# Mutations in a minibinder against a DUF2917 domain-containing protein

The target is a DUF2917 domain-containing protein from Deferribacterales.

Target sequence: MAELYSVIMNALKECAMKGKSLRMSLGKNKLVSLNGIKKASLICEKGKLWITGTKEGDIVVKSGETVSLFPLHSLVIQGGTESMFSMEIN

Starting binder sequence: MSEEKEEAVLNFVRRIAEFVDELEIPVDSGAKSIDIDEYARGLEEILELAGEKAIRLYETVSDPETLAEELDELVEITKRIIRELPSQ

A model of the two together, with the target as the first chain:
């Protein structure tokens, strides 16, 4: 009983840690605002992304490209076409 | 202690873990705003509560087939709550 409890709860806790690893899909011209990020690594898996809110200004990220992001406040990501990205935060 | 009951609970954990691992957040309309710390904290809370409920079912439901049915329902409820989290 106690052993099974620990196995279950530890496995679910490890799943919860994935909340700092995001995978998102954006329809054409749809956008997401992400708050609470100091640093992230983003890979564009499909399509094209227009990213704003960083110190470097506007950034375009094409499929297959990876960028490091240092948001000033909110990070805003817009799909230029139907797009997909993965992000690791911290 | 039934091996069948234990397997049902482990299967519950596996199904939840696979769902979270495959999770993709769609943005289909207008704009969406997500606070990353709140999202991560919300997911942790949902999974903790789901796990605690699964354990109570294991402790209180004697019949393995009935337990598996209850856990199937819990999986679907949990998935729905997780999908709604980015909209909170």
């Amino acid at each position: 009983m106690a052993e099974l409890y620990s196995v279950i709860m530890n496995a679910l806790k490890e799943c919860a840690m994935k909340g700092k690893s995001l995978r998102m899909s954006l329809g054409k011209n749809k956008l997401v605002s992400l708050n609470g990020i100091k640093k992230a690594s983003l890979i564009c898996e499909k399509g094209k992304l227009w990213i704003t809110g960083t110190k470097e200004g506007d950034i375009v990220v094409k499929s297959g490209e990876t960028v490091s992001l240092f948001p000033l406040h909110s990070l805003v990501i817009q799909g230029g076409t139907e797009s997909m990205f993965s992000m690791e935060i911290n | 202690m039934s091996e069948e009951k234990e397997e049902a609970v482990l299967n519950f954990v596996r199904r939840i873990a696979e769902f979270v691992d495959e999770l993709e957040i769609p943005v289909d309309s207008g704009a969406k705003s997500i606070d990353i710390d709140e999202y991560a904290r919300g997911l942790e809370e949902i999974l903790e509560l789901a796990g605690e409920k699964a354990i109570r079912l294991y402790e209180t439901v004697s019949d393995p087939e009935t337990l598996a049915e209850e856990l199937d329902e819990l999986v679907e409820i949990t998935k729905r709550i997780i999908r709604e989290l980015p909209s909170q």

Every structure and effect reported here is predicted by a model, not measured.

## Round 1: V27->M + L43->V

In the starting design, the first reference, binder strand residue V27 rests on target L26 and forms backbone hydrogen bonds with target S25 and G27. L43, in the binder's second helix, touches target A16. The variant shows greatly reduced predicted binding and is discarded.

M27 spreads across target M24, L26 and V32 but loses the G27 bond, while V43 makes no lasting contact. Binder K32 also loses its backbone bond to target L31. Disturbed strand pairing and lost helix packing may both contribute.

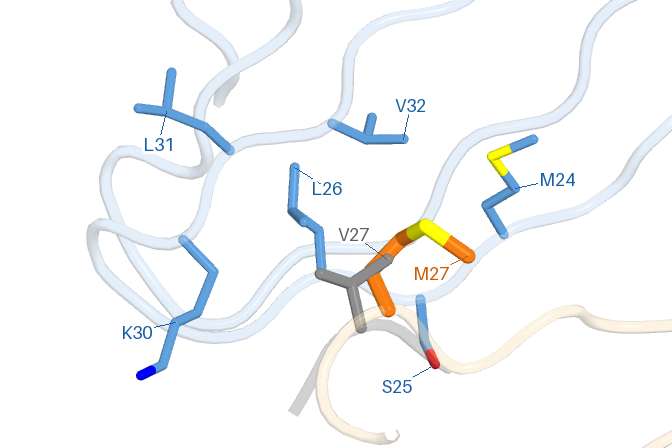
V27->M near target M24, L26 and V32, with the old side chain gray, the new one orange and target residues blue. Here and below, any dashes link polar atoms that lie close in one sampled model; the text counts only contacts that most of the models share.

## Round 2: E24->I + I36->T

Binder loop residue E24 lies against target R23, M24 and S25, hydrogen bonding to the last. I36, at the start of the second helix, touches target K20, I37 and I89 and pairs with the N35 backbone. Per the model, binding improves, and this variant becomes the reference.

I24 trades the hydrogen bond for nonpolar contact with target M84. T36 exchanges target K20 for L34 and adds a hydrogen bond to the N35 backbone. Either change could explain the gain.

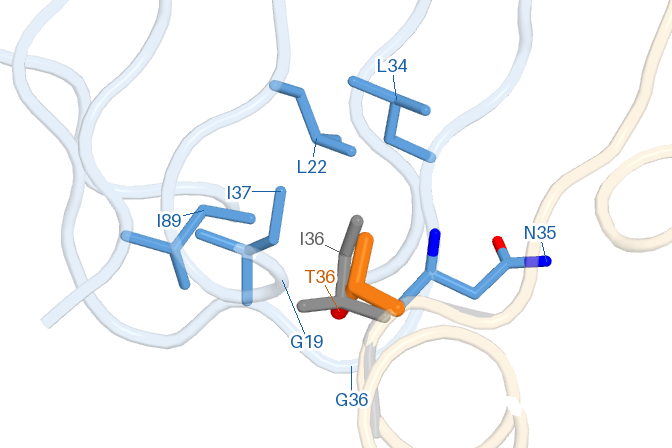
I36->T beside target L34, N35, I37 and I89.

## Round 3: A31->S + K32->L + Y58->F

Binder loop residue A31 grazes target L31, strand residue K32 pairs with the backbone of target L31 and S33, and Y58 in the second helix covers target M1 and L4. If the binder takes on these mutations, its engagement is expected to strengthen. All three are carried forward.

S31 sits more firmly against target L31, and binder I34 gains target V32, while L32 and F58 keep their predecessors' contacts. A closer fit along the strand is plausible, though no single mutation can be credited.

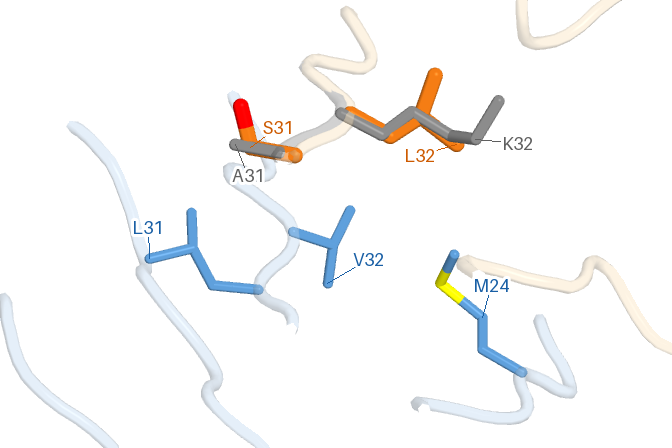
A31->S + K32->L near target M24, L31 and V32.

## Round 4: S2->L

Binder S2, at the start of the first helix, has no lasting contact with the target. Computationally, the variant binds comparably to the reference, which stays in place. L2 is no more engaged, so its nonpolar surface probably has nothing to cover.

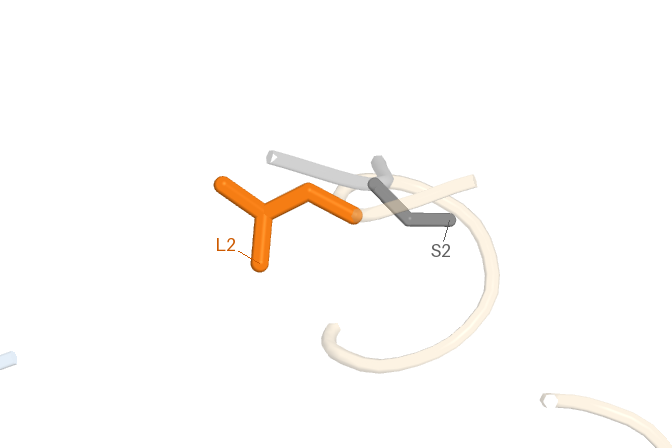
S2->L, with no target residue near enough to draw.

## Round 5: S33->T + E59->R

Binder strand residue S33 hydrogen bonds to target N35, and E59 in the second helix touches target M1. The prediction is essentially no effect on binding, and neither mutation is kept.

T33 gives up the hydrogen bond and leans on target S33, while R59 still meets target M1. Barring effects that cancel, neither that bond nor the charge at position 59 seems important.

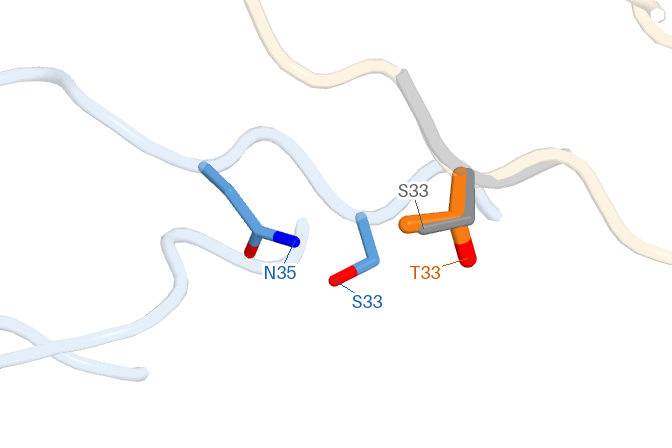
S33->T beside target S33 and N35.

## Round 6: I34->W + Y39->S + E44->W

Binder strand residue I34 contacts target V32 and L34 and pairs with the S33 and N35 backbone. In the second helix, Y39 touches target L22 and E44 touches target A16. The variant is predicted to engage the target far less strongly than the reference and is dropped.

W34 shifts to target L22 and I89 and loses both backbone bonds. S39 only brushes the target, while W44 reaches target L12, K13 and A16. Binder V27 and L32 each lose a backbone bond too, suggesting that the bulky ring at position 34 disrupts strand pairing, although the other mutations may share responsibility.

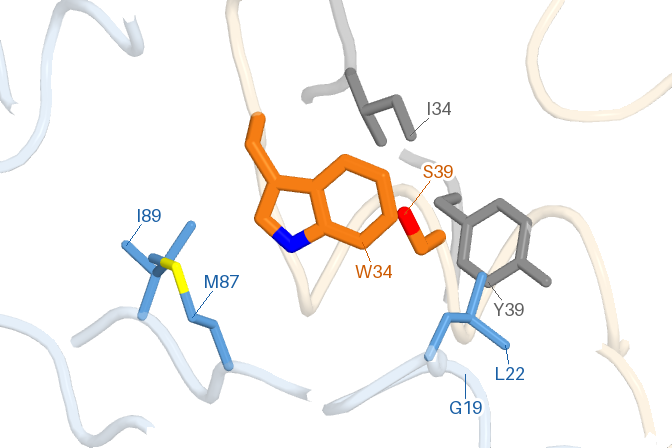
I34->W + Y39->S near target G19, L22, M87 and I89, with the old binder overlaid on the new pose.

## Round 7: G30->Q + E48->A

Binder loop residue G30 skims target K30 and L31, and E48 in the second helix rests on target M9. The variant shows about the same predicted binding and is not adopted.

Q30 adds a backbone bond to target L31, but A48 scarcely reaches target M9, and binder I34 loses target V32. These changes may offset each other.

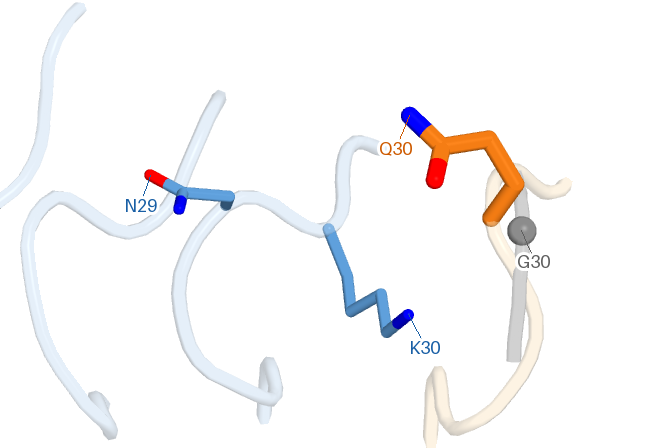
G30->Q near target N29 and K30.

## Round 8: M1->S + S29->E + E59->R

Binder M1 makes no stable contact, loop residue S29 grazes target K30, and E59 touches target M1. Per the model, binding moves neither up nor down, so the reference stands.

The contacts remain much the same. E29 could in principle attract the positive target K30, but no salt bridge appears.

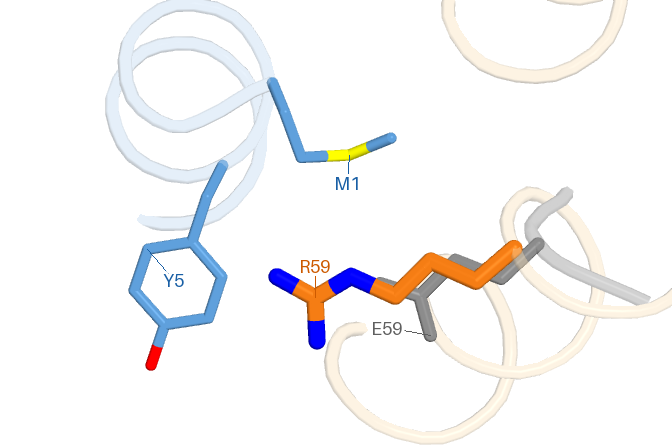
E59->R near target M1 and Y5.

## Round 9: E6->V

E6, in the binder's first helix, lightly touches target L4. With valine here, engagement is expected to be preserved, and the reference is retained. V6 fits more closely against that leucine, but this small nonpolar contact apparently adds little.

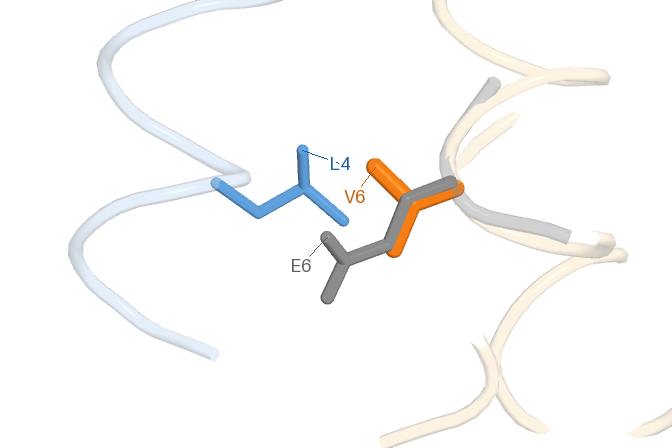
E6->V beside target L4.

## Round 10: L32->V + E44->R + G51->I

Binder L32 pairs with the backbone of target L31 and S33. In the second helix, E44 touches target A16, and G51 lies just within reach of target I8, M9 and L12. Computationally, the variant binds less favorably than the reference and is set aside.

V32 and R44 keep the same contacts. I51 presses against target I8 and L12, while binder V13, I16 and V20 lose target I8, L12 and C15, respectively. Despite some gains elsewhere, bulk at position 51 may push the target helix away from the binder's first helix, though this mutation is not tested alone.

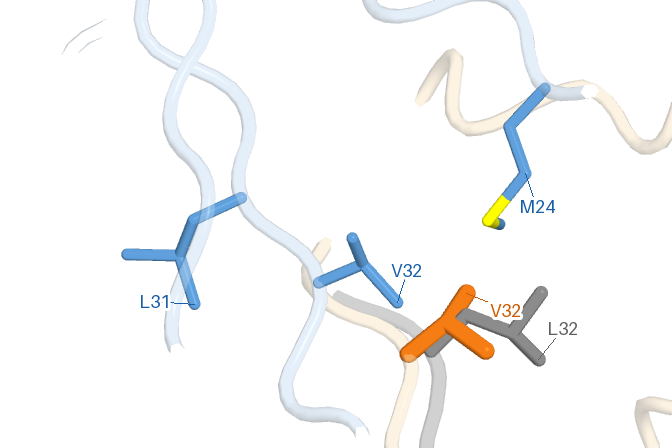
L32->V near target M24, L31 and V32.

## Round 11: S29->Q + E48->I + E59->F

Binder S29 brushes target K30, while E48 and E59 rest on target M9 and M1. The prediction is little change in binding, and the mutations are not kept.

Each new residue keeps the same partner. Nonpolar side chains seem to bring no advantage beside these two methionines, perhaps because the contacts are peripheral.

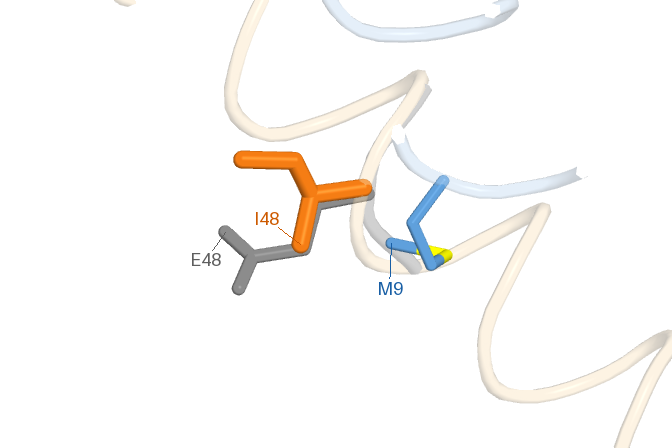
E48->I beside target M9.

## Round 12: I55->M

I55, in the binder's second helix, contacts Y5, I8 and M9 on the target helix. The variant is predicted to engage the target more strongly than the reference and replaces it.

M55 keeps target Y5 and I8 and reaches L4 in place of M9. The gain belongs to this mutation alone, probably because a flexible, unbranched side chain fits this nonpolar patch better than isoleucine does.

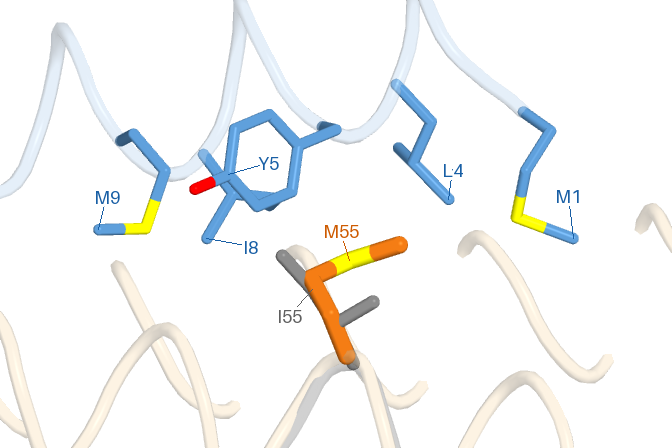
I55->M among target M1, L4, Y5, I8 and M9.

## Round 13: V13->K

V13, in the binder's first helix, sits against target I8 and L12. The variant shows reduced predicted binding and is rejected.

K13 touches target I8 and A11 but loses L12. The likely cost is a charge placed against a nonpolar surface, with no acidic partner to compensate.

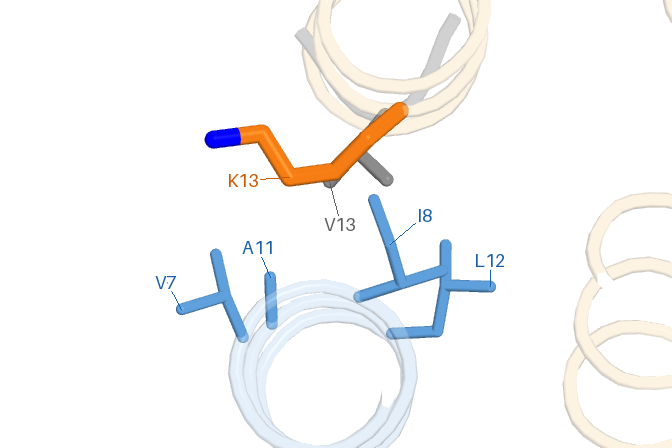
V13->K near target V7, I8, A11 and L12.

## Round 14: V20->T + I25->K + E52->M

V20, in the binder's first helix, touches target C15 and K18. Strand residue I25 covers target M24 and pairs with the R23 and S25 backbone, and E52 in the second helix grazes target Y5 and M9. Per the model, binding declines, and the reference is unchanged.

K25 retains the strand contacts and M52 remains marginal, while T20 loosens its hold. Greater polarity at positions 20 and 25 is a plausible cause, but their effects cannot be separated.

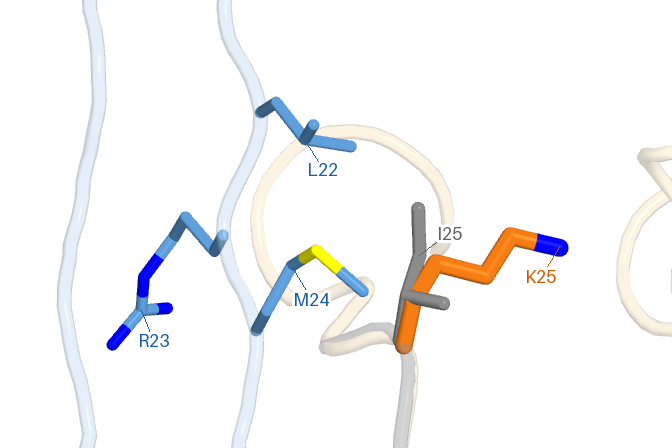
I25->K beside target L22, R23 and M24.

## Round 15: E6->N + T36->Y + E44->V

Binder E6 and E44 touch target L4 and A16, while T36 contacts target L34, I37 and I89 and bonds to the N35 backbone. If the binder takes on these mutations, its engagement is expected to be impaired, so they are left out.

Y36 keeps the backbone pairing but loses target L34 and threonine's additional hydrogen bond. Binder S33 also loses its bond to target N35. N6 recedes from target L4, and V44 still meets target A16. Tyrosine may be too large for this site.

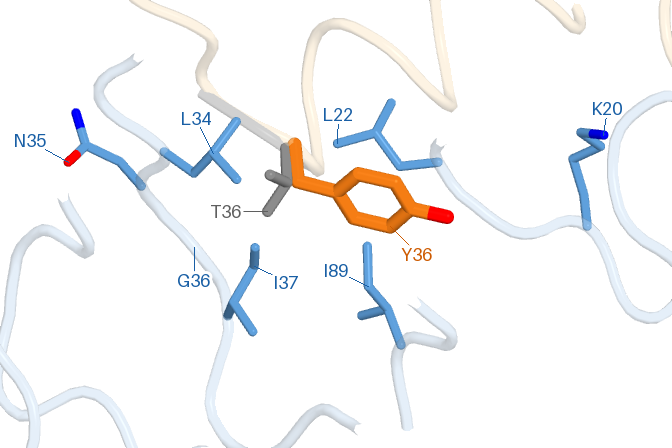
T36->Y near target L34, N35, I37 and I89.

## Round 16: I24->H + D35->G

Binder I24 lies across target R23, M24, S25 and M84, and strand residue D35 just reaches target N35. Computationally, the variant binds less well than the reference and is discarded.

H24 hydrogen bonds to target E45 but leaves S25, and binder L43 loses target A16. G35 remains marginal, and binder V20 and D21 gain bonds to target R23. The contacts do not clearly explain the decline, although glycine may make the strand too flexible.

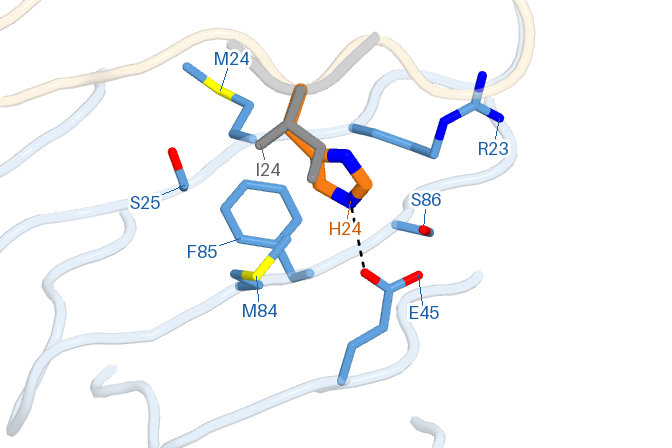
I24->H near target R23, S25, E45 and M84.

## Round 17: A17->I + T36->N + I81->R

A17, in the binder's first helix, grazes target C15, and T36 engages target L34, N35, I37 and I89. I81, in the third helix, has no stable target contact. The prediction is a large loss of binding, and the reference stands.

I17 meets target A11 and C15, but N36 abandons target L34, N35 and I37 and bonds to the I89 backbone instead. Lost strand pairing is a likely contributor. R81 stays off the interface, though it could affect the binder's own fold.

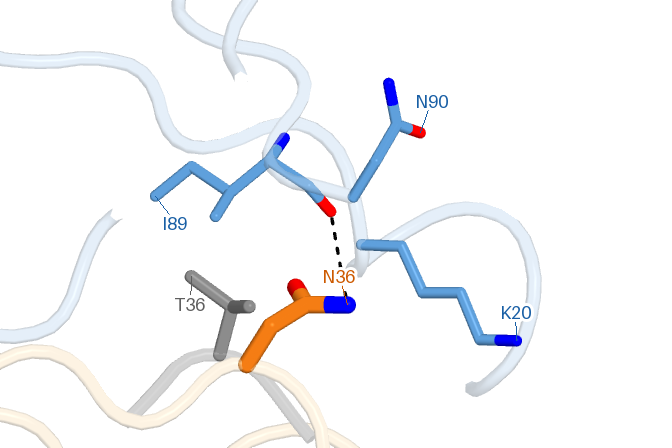
T36->N near target K20, I89 and N90, with the old binder overlaid on the new pose.

## Round 18: I24->E + T36->Q + E44->A

Binder I24 touches target R23, M24, S25 and M84, T36 engages target L34, N35, I37 and I89, and E44 rests on target A16. The variant is predicted to engage the target less strongly than the reference and is dropped.

E24 regains its bond to target S25 but loses M84. Q36 keeps the backbone pairing without the additional hydrogen bond or target L34, and A44 hardly reaches target A16. Undoing the contacts gained in round 2 probably contributes to the decline.

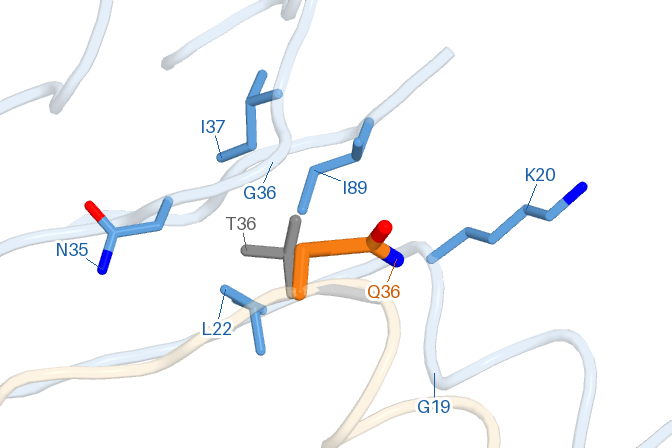
T36->Q near target N35, I37 and I89.

## Round 19: S33->Y

Binder S33 hydrogen bonds to target N35. The variant shows essentially unchanged predicted binding and is not adopted.

Y33 keeps a bond to target N35 and lies against both it and target S33. As threonine is also tolerated, this position probably has room for varied side chains.

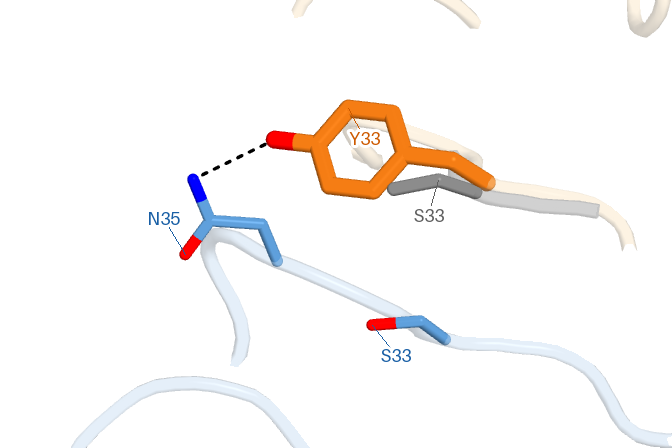
S33->Y beside target S33 and N35.

## The final design: E24->I + A31->S + K32->L + I36->T + I55->M + Y58->F

The best design combines the mutations of rounds 2, 3 and 12. Its predicted binding is far better than that of the starting design, and its interface is modelled with confidence.

Final binder sequence: MSEEKEEAVLNFVRRIAEFVDELIIPVDSGSLSIDTDEYARGLEEILELAGEKAMRLFETVSDPETLAEELDELVEITKRIIRELPSQ

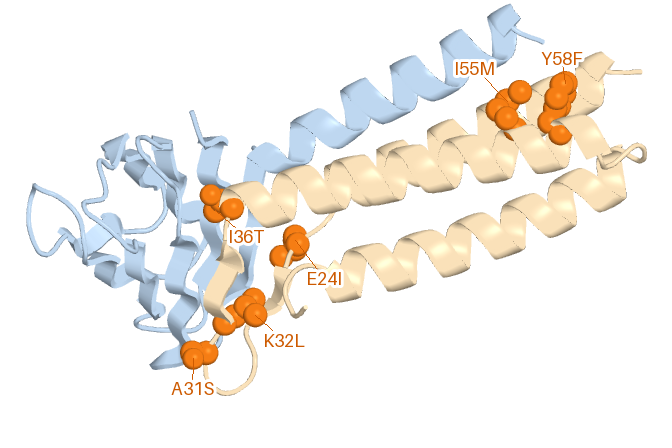
The final complex, with the target pale blue, the binder pale orange and the side chains that differ from the start as orange spheres.

The predictions favor a binder that pairs with two target strands while covering the target helix with nonpolar side chains. Binder I25 and V27 pair with target R23, S25 and G27, and binder L32, I34 and T36 pair with target L31, S33 and N35. Every large predicted loss breaks part of this pairing. The favored design has compact aliphatic residues at binder positions 25, 27 and 34, isoleucine at 24 to reach target M84, and threonine at 36 to combine packing with a hydrogen bond. Binder S31, L32 and F58 are supported only as a group.

Against the target helix, the clearest evidence favors methionine at binder position 55 and valine over lysine at 13, with binder I16, V20, L43 and L47 completing the nonpolar surface. Combined mutations suggest, less certainly, avoiding bulk at binder positions 27, 34 and 51, polarity at 20 and 25, smaller residues at 39 and 43, glycine at 35, and tyrosine or amides at 36. The substitutions tried at binder positions 1, 2, 29, 30, 33, 48 and 59 make little predicted difference.